# Designing a minibinder for the phosphohistidine phosphatase SixA

Target, SixA from Planctomycetota (possibly one domain of the protein): MRLLLIRHARAASSHHLPDAERPLTAEGRSEFERVARVVIDNGVTPGFIFYSPARRTTETASILAAVSGLPAHALDIAPWLALGSGCEEVLPRLAQLPSEVTALVGHEPIMSSLTSMLTGSGRLSFSPGTSACLEFDRKIEVGQGRLLWLLEPR

Starting binder, 88 residues: MTEEEVEEEFDEFLEELEELFEEYEDFRDHLEFAKRFVRSIFKLALEEDDLEFGMYFYSPDGRRLQITVVGSSGEDGKFLFAKVKLIE

The site on SixA spans a helix bearing Arg34, Val35, Arg37, Val38, Asp41 and Asn42, a strand from Arg146 to Pro153, and loop residues including Leu124 and Arg154. The binder meets it with its second helix and first strand.

All structures and outcomes here are computed predictions; none comes from an experiment. Each round makes replacements in the baseline, the best binder so far, and is compared with it.

## Round 1: Phe37His and Phe53Val

Q: Binder Phe37 rests against target Val38, Asn42 and Trp149, and Phe53 against target Arg34, Val35, Val38, Leu151 and Pro153. What happens with histidine and valine in their places?

A: The variant is less likely to bind, by the model, and the baseline stays. No reliable complex emerges. A polar ring and a shorter side chain may cover this largely nonpolar surface poorly.

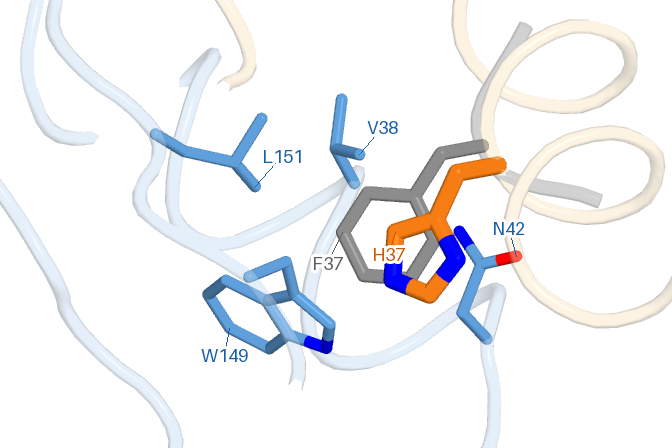
Binder Phe37His near target Val38, Asn42, Trp149 and Leu151, with the old side chain gray, the new one orange and target residues blue. Only one of the repeated predictions is pictured each time, with dashes for its possible hydrogen bonds; the discussion ignores those that don't recur across predictions.

## Round 2: Ser40Thr and Glu52Asp

Q: Binder Ser40 hydrogen-bonds to target Asn42, and Glu52 forms a salt bridge with target Arg154. What do close chemical relatives do?

A: Predicted binding is about the same, so neither is kept. Both interactions survive, which probably explains the tie, and Thr40 also touches target Val38.

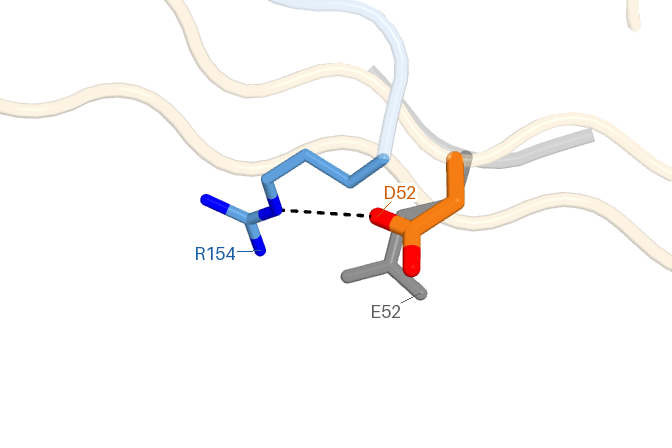
Binder Glu52Asp beside target Arg154.

## Round 3: Ile41Asp and Leu44Val

Q: Binder Ile41 contacts target Val38, and Leu44 lies against target Arg34. How do an acid and a shorter branch fare?

A: The model makes binding less likely, and both are dropped. It cannot place the binder with confidence. A charge beside nonpolar Val38 may be costly, though Val44 could also be responsible.

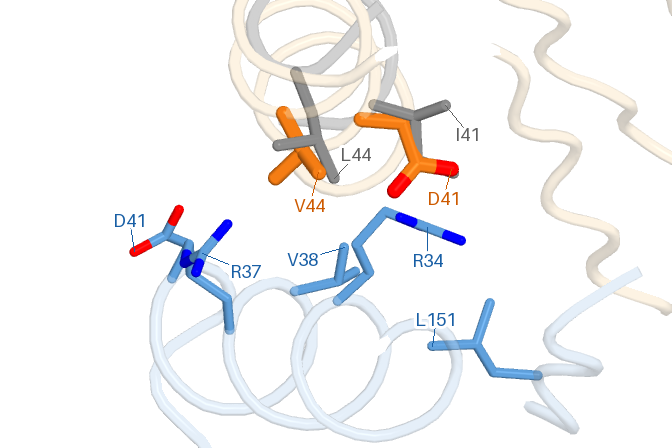
Binder Leu44Val and Ile41Asp with target Arg34, Arg37, Val38, Asp41 and Leu151.

## Round 4: His30Phe and Gly54Asn

Q: Binder His30 only grazes target Leu147 and Leu148, while Gly54 makes a backbone hydrogen bond with target Glu152. What follows from these replacements?

A: This design is predicted to bind far more tightly and becomes the baseline. Phe30 settles against target Leu148. Asn54 keeps the backbone bond and also hydrogen-bonds to the backbone of target Arg154. Either gain may outweigh the loss of binder Glu52's salt bridge.

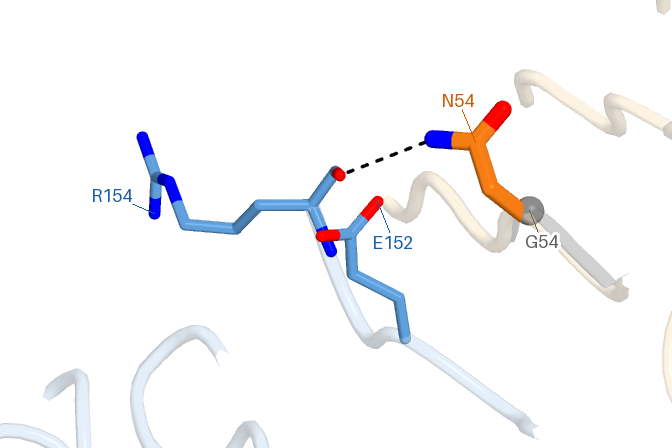
Binder Gly54Asn with target Glu152 and Arg154.

## Round 5: Phe30Gln and Ile41Met

Q: Binder Phe30 sits on target Leu148, and Ile41 on target Val38. How do flexible side chains compare?

A: Weaker binding is predicted, so the baseline holds. Gln30 only brushes target Arg146 and Leu148, Met41 hardly reaches target Leu151, and binder Phe53 loses target Val35 and Pro153. Looser nonpolar packing is the likely cause.

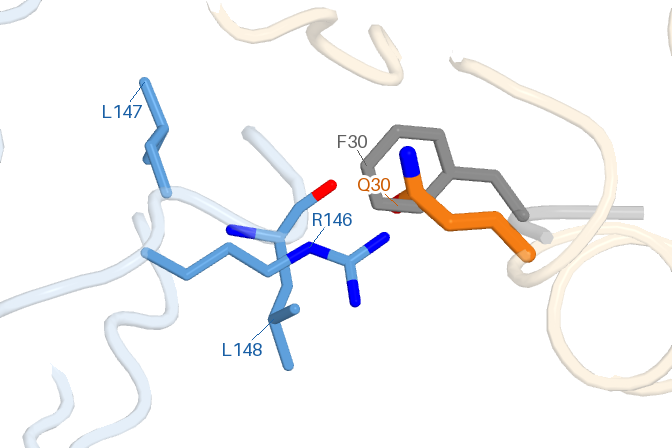
Binder Phe30Gln with target Arg146, Leu147 and Leu148.

## Round 6: Phe37Tyr

Q: Binder Phe37 now touches target Val38, Asn42, Trp149 and Leu151. What does an added hydroxyl do?

A: The binder is predicted to bind more weakly, and Phe37 stays. Tyr37 hydrogen-bonds to target Trp149 but leaves Leu151. That bond may not repay the cost of fitting a polar group into mostly nonpolar surroundings.

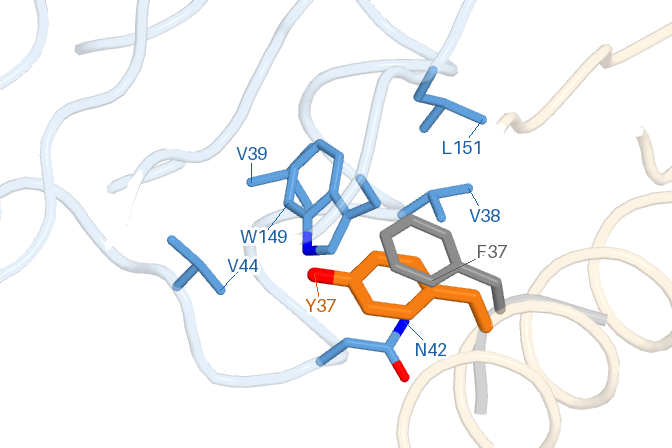
Binder Phe37Tyr among target Val38, Asn42, Trp149 and Leu151.

## Round 7: Phe37Met and Phe57His

Q: Binder Phe37 and Phe57 both contact target Trp149. What if both are replaced?

A: By the model, binding is less likely, and the pair is set aside. Met37 still touches target Asn42, Trp149 and Leu151. His57 trades Trp149 for hydrogen bonds to the backbone of target Leu147 and Leu148, and binder Phe30 leaves Leu148. Lost nonpolar contact may be the cause, but this round cannot separate the replacements.

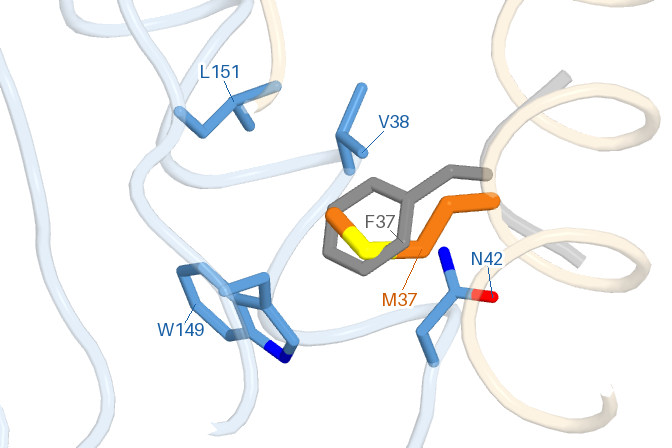
Binder Phe37Met with target Val38, Asn42, Trp149 and Leu151.

## Round 8: Met55Phe

Q: Binder Met55 leans on target Trp149. How does an aromatic ring compare?

A: The prediction is weaker binding, so Met55 remains. Phe55 contacts target Leu151 instead. The rigid ring may be too bulky here, though the contacts alone do not show why.

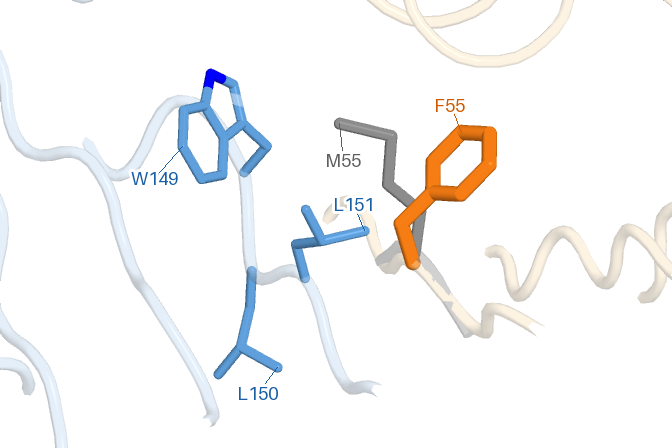
Binder Met55Phe near target Trp149, Leu150 and Leu151.

## Round 9: Glu52Val and Glu88Asp

Q: Binder Glu52 touches target Arg154, now without a salt bridge, and Glu88 has no lasting target contact. Do these replacements matter?

A: The variant is about as likely to bind, by the model, and is not kept. Val52 still touches Arg154 and Asp88 stays uninvolved, so apparently little is gained or lost.

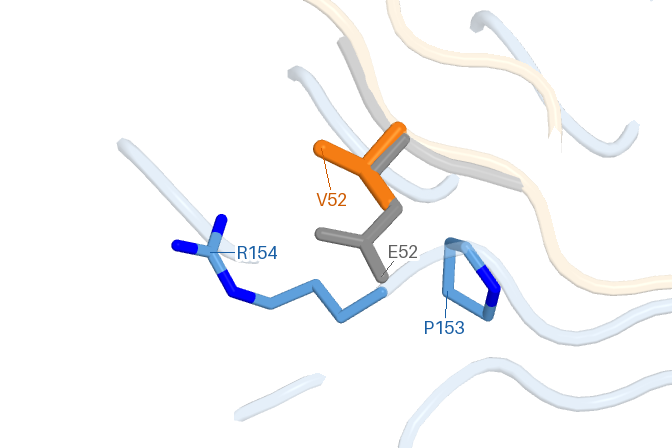
Binder Glu52Val with target Pro153 and Arg154.

## Round 10: Glu52Asp and Met55Leu

Q: Binder Glu52 lies against target Arg154, and Met55 against target Trp149. What do a shorter acid and a branched side chain bring?

A: Tighter binding is predicted, and both enter the baseline. Asp52 makes a salt bridge and a backbone hydrogen bond with Arg154, while binder Asn54 adds a hydrogen bond to target Glu152. Leu55 contacts target Leu151, as Phe55 did, but with less bulk. Either replacement may help the strands fit together.

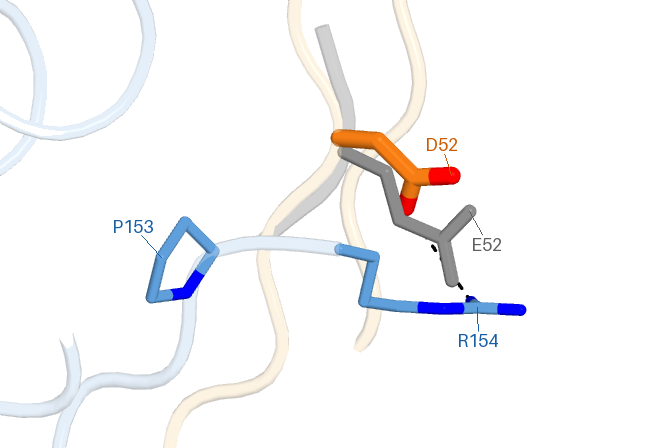
Binder Glu52Asp with target Pro153 and Arg154.

## Round 11: Leu44Ala and Asn54Asp

Q: Binder Leu44 contacts target Arg34, and Asn54 hydrogen-bonds to target Glu152 and touches Arg154. What happens when one shrinks and the other gains a charge?

A: The design is predicted to bind far more weakly and is discarded. Ala44 scarcely reaches the target helix, and binder Ile41 loses target Val38. Asp54 forms a salt bridge with Arg154 but sits close to negative Glu152. Repulsion and lost packing may both contribute.

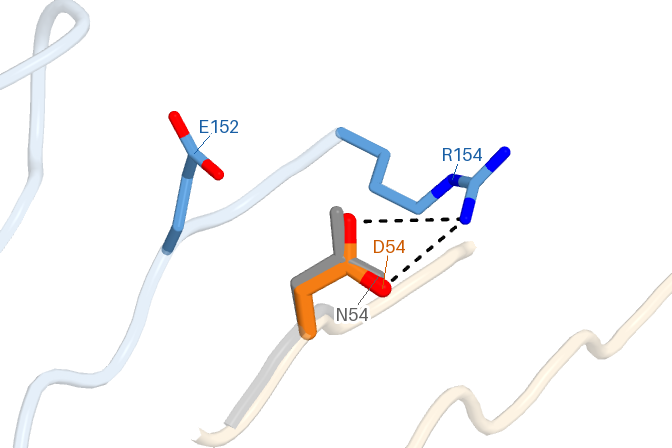
Binder Asn54Asp with target Glu152 and Arg154.

## Round 12: Asp50Glu

Q: Binder Asp50 makes only glancing contact with target Arg34. What does a longer acid do?

A: Predicted binding hardly changes, and Asp50 stays. Glu50 is just as marginal, probably because the position lies at the interface's edge.

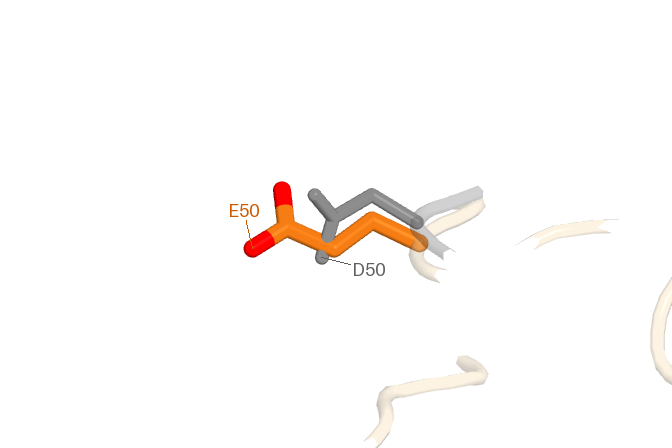
Binder Asp50Glu, with no target residue close enough to be drawn.

## Round 13: Tyr56Ala

Q: Binder Tyr56 makes a backbone hydrogen bond with target Leu150, touches Leu150 and Glu152, and hydrogen-bonds to the latter. What if the ring is removed?

A: The model finds binding about equally likely, so the baseline is unchanged. Ala56 keeps the backbone bond, and binder Arg64 gains a salt bridge with Glu152. The ring seems dispensable, perhaps because that bridge compensates.

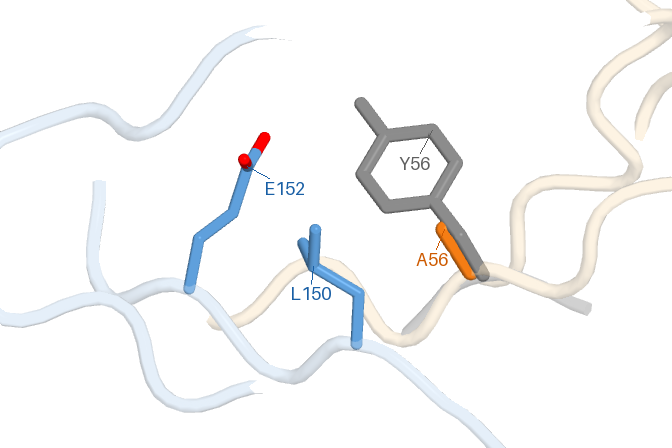
Binder Tyr56Ala with target Leu150 and Glu152.

## Round 14: Leu44Asp and Phe57Trp

Q: Binder Leu44 rests on target Arg34, and Phe57 on target Trp149. How do an acid and a larger ring fare?

A: Binding is predicted to be much weaker, and neither is kept. Asp44 lands near the like charge of target Asp41. Trp57 loses Trp149 and only skims target Leu148, while binder Phe30 shifts off Leu148. Repulsion and crowding are both plausible causes.

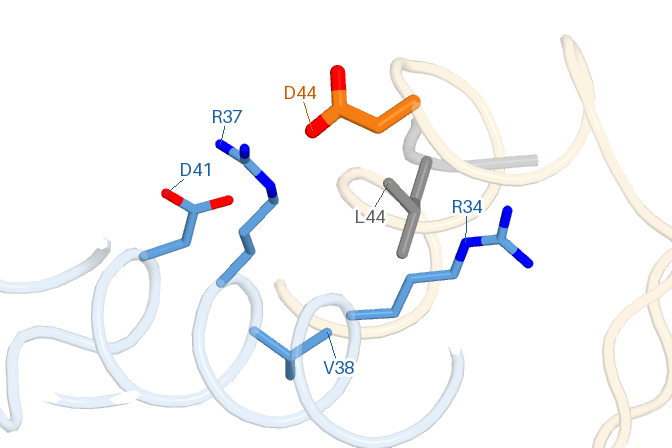
Binder Leu44Asp with target Arg34, Arg37, Val38 and Asp41.

## Round 15: Phe37Met

Q: Binder Phe37 contacts target Val38, Asn42 and Trp149, with a hydrogen bond to Asn42 through the backbone. What does methionine do on its own?

A: The result is predicted to bind more tightly and becomes the baseline. Met37 keeps Asn42 and Trp149 but leaves Val38, so the contacts do not explain the gain; a flexible nonpolar chain may simply fit more easily. This casts suspicion on His57 in round 7, although that baseline differed.

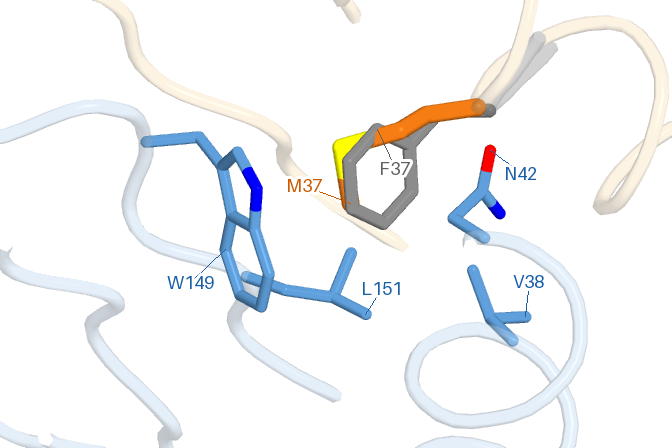
Binder Phe37Met with target Val38, Asn42, Trp149 and Leu151.

## Round 16: Asp29Glu

Q: Binder Asp29 is now only faintly in contact with target Arg146. What does extra reach do?

A: Predicted binding stays level, and Asp29 is retained. Glu29 forms a salt bridge with Arg146, but a pair exposed to water may add little.

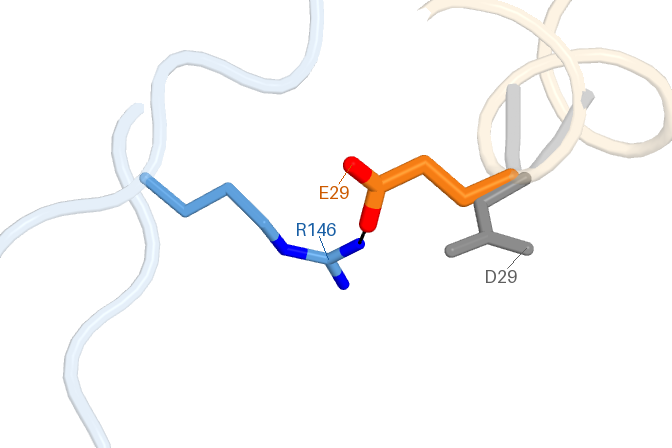
Binder Asp29Glu beside target Arg146.

## The final design

The best binder comes from round 15. It carries His30Phe, Phe37Met, Glu52Asp, Gly54Asn and Met55Leu, has a confidently modelled interface, and is predicted to bind far more tightly than the start.

Final binder: MTEEEVEEEFDEFLEELEELFEEYEDFRDFLEFAKRMVRSIFKLALEEDDLDFNLYFYSPDGRRLQITVVGSSGEDGKFLFAKVKLIE

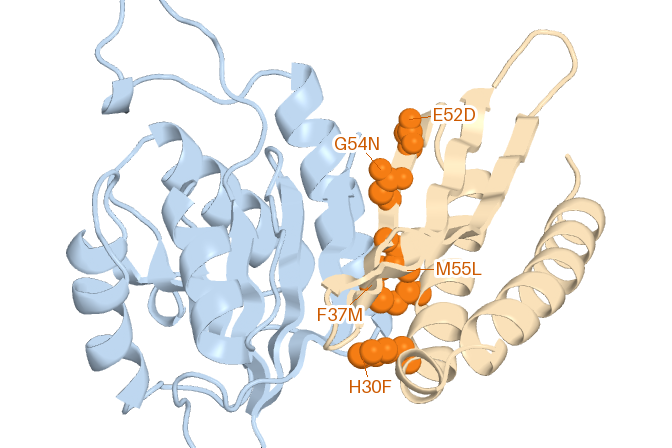
The whole final complex, with the target pale blue, the binder pale orange and side chains that differ from the start as orange spheres.

## What SixA wants from a binder

The predictions favor a binder strand whose backbone pairs with target Leu150, Glu152 and Arg154. Along it, they favor binder Asp52 facing target Arg154, neutral Asn54 beside target Glu152, and nonpolar Phe53, Leu55 and Phe57 over a surface including target Val38, Leu148, Trp149 and Leu151.

On the binder's helix, they favor nonpolar side chains: Phe30 against target Leu148, Met37 against target Asn42 and Trp149, Ile41 against target Val38, and Leu44 against target Arg34. Of these helix and strand preferences, only those at 37 and 55 were examined by single replacements; the rest come from pairs and are less certain.

The predictions disfavor tyrosine at binder position 37 and phenylalanine at 55. They also warn against acids at 41, 44 and 54, shortening 44 or 53, glutamine at 30, and histidine or tryptophan at 57. Binder positions 29, 50 and 56 tolerate the replacements tried, and an extra salt bridge or hydrogen bond does not by itself ensure tighter predicted binding.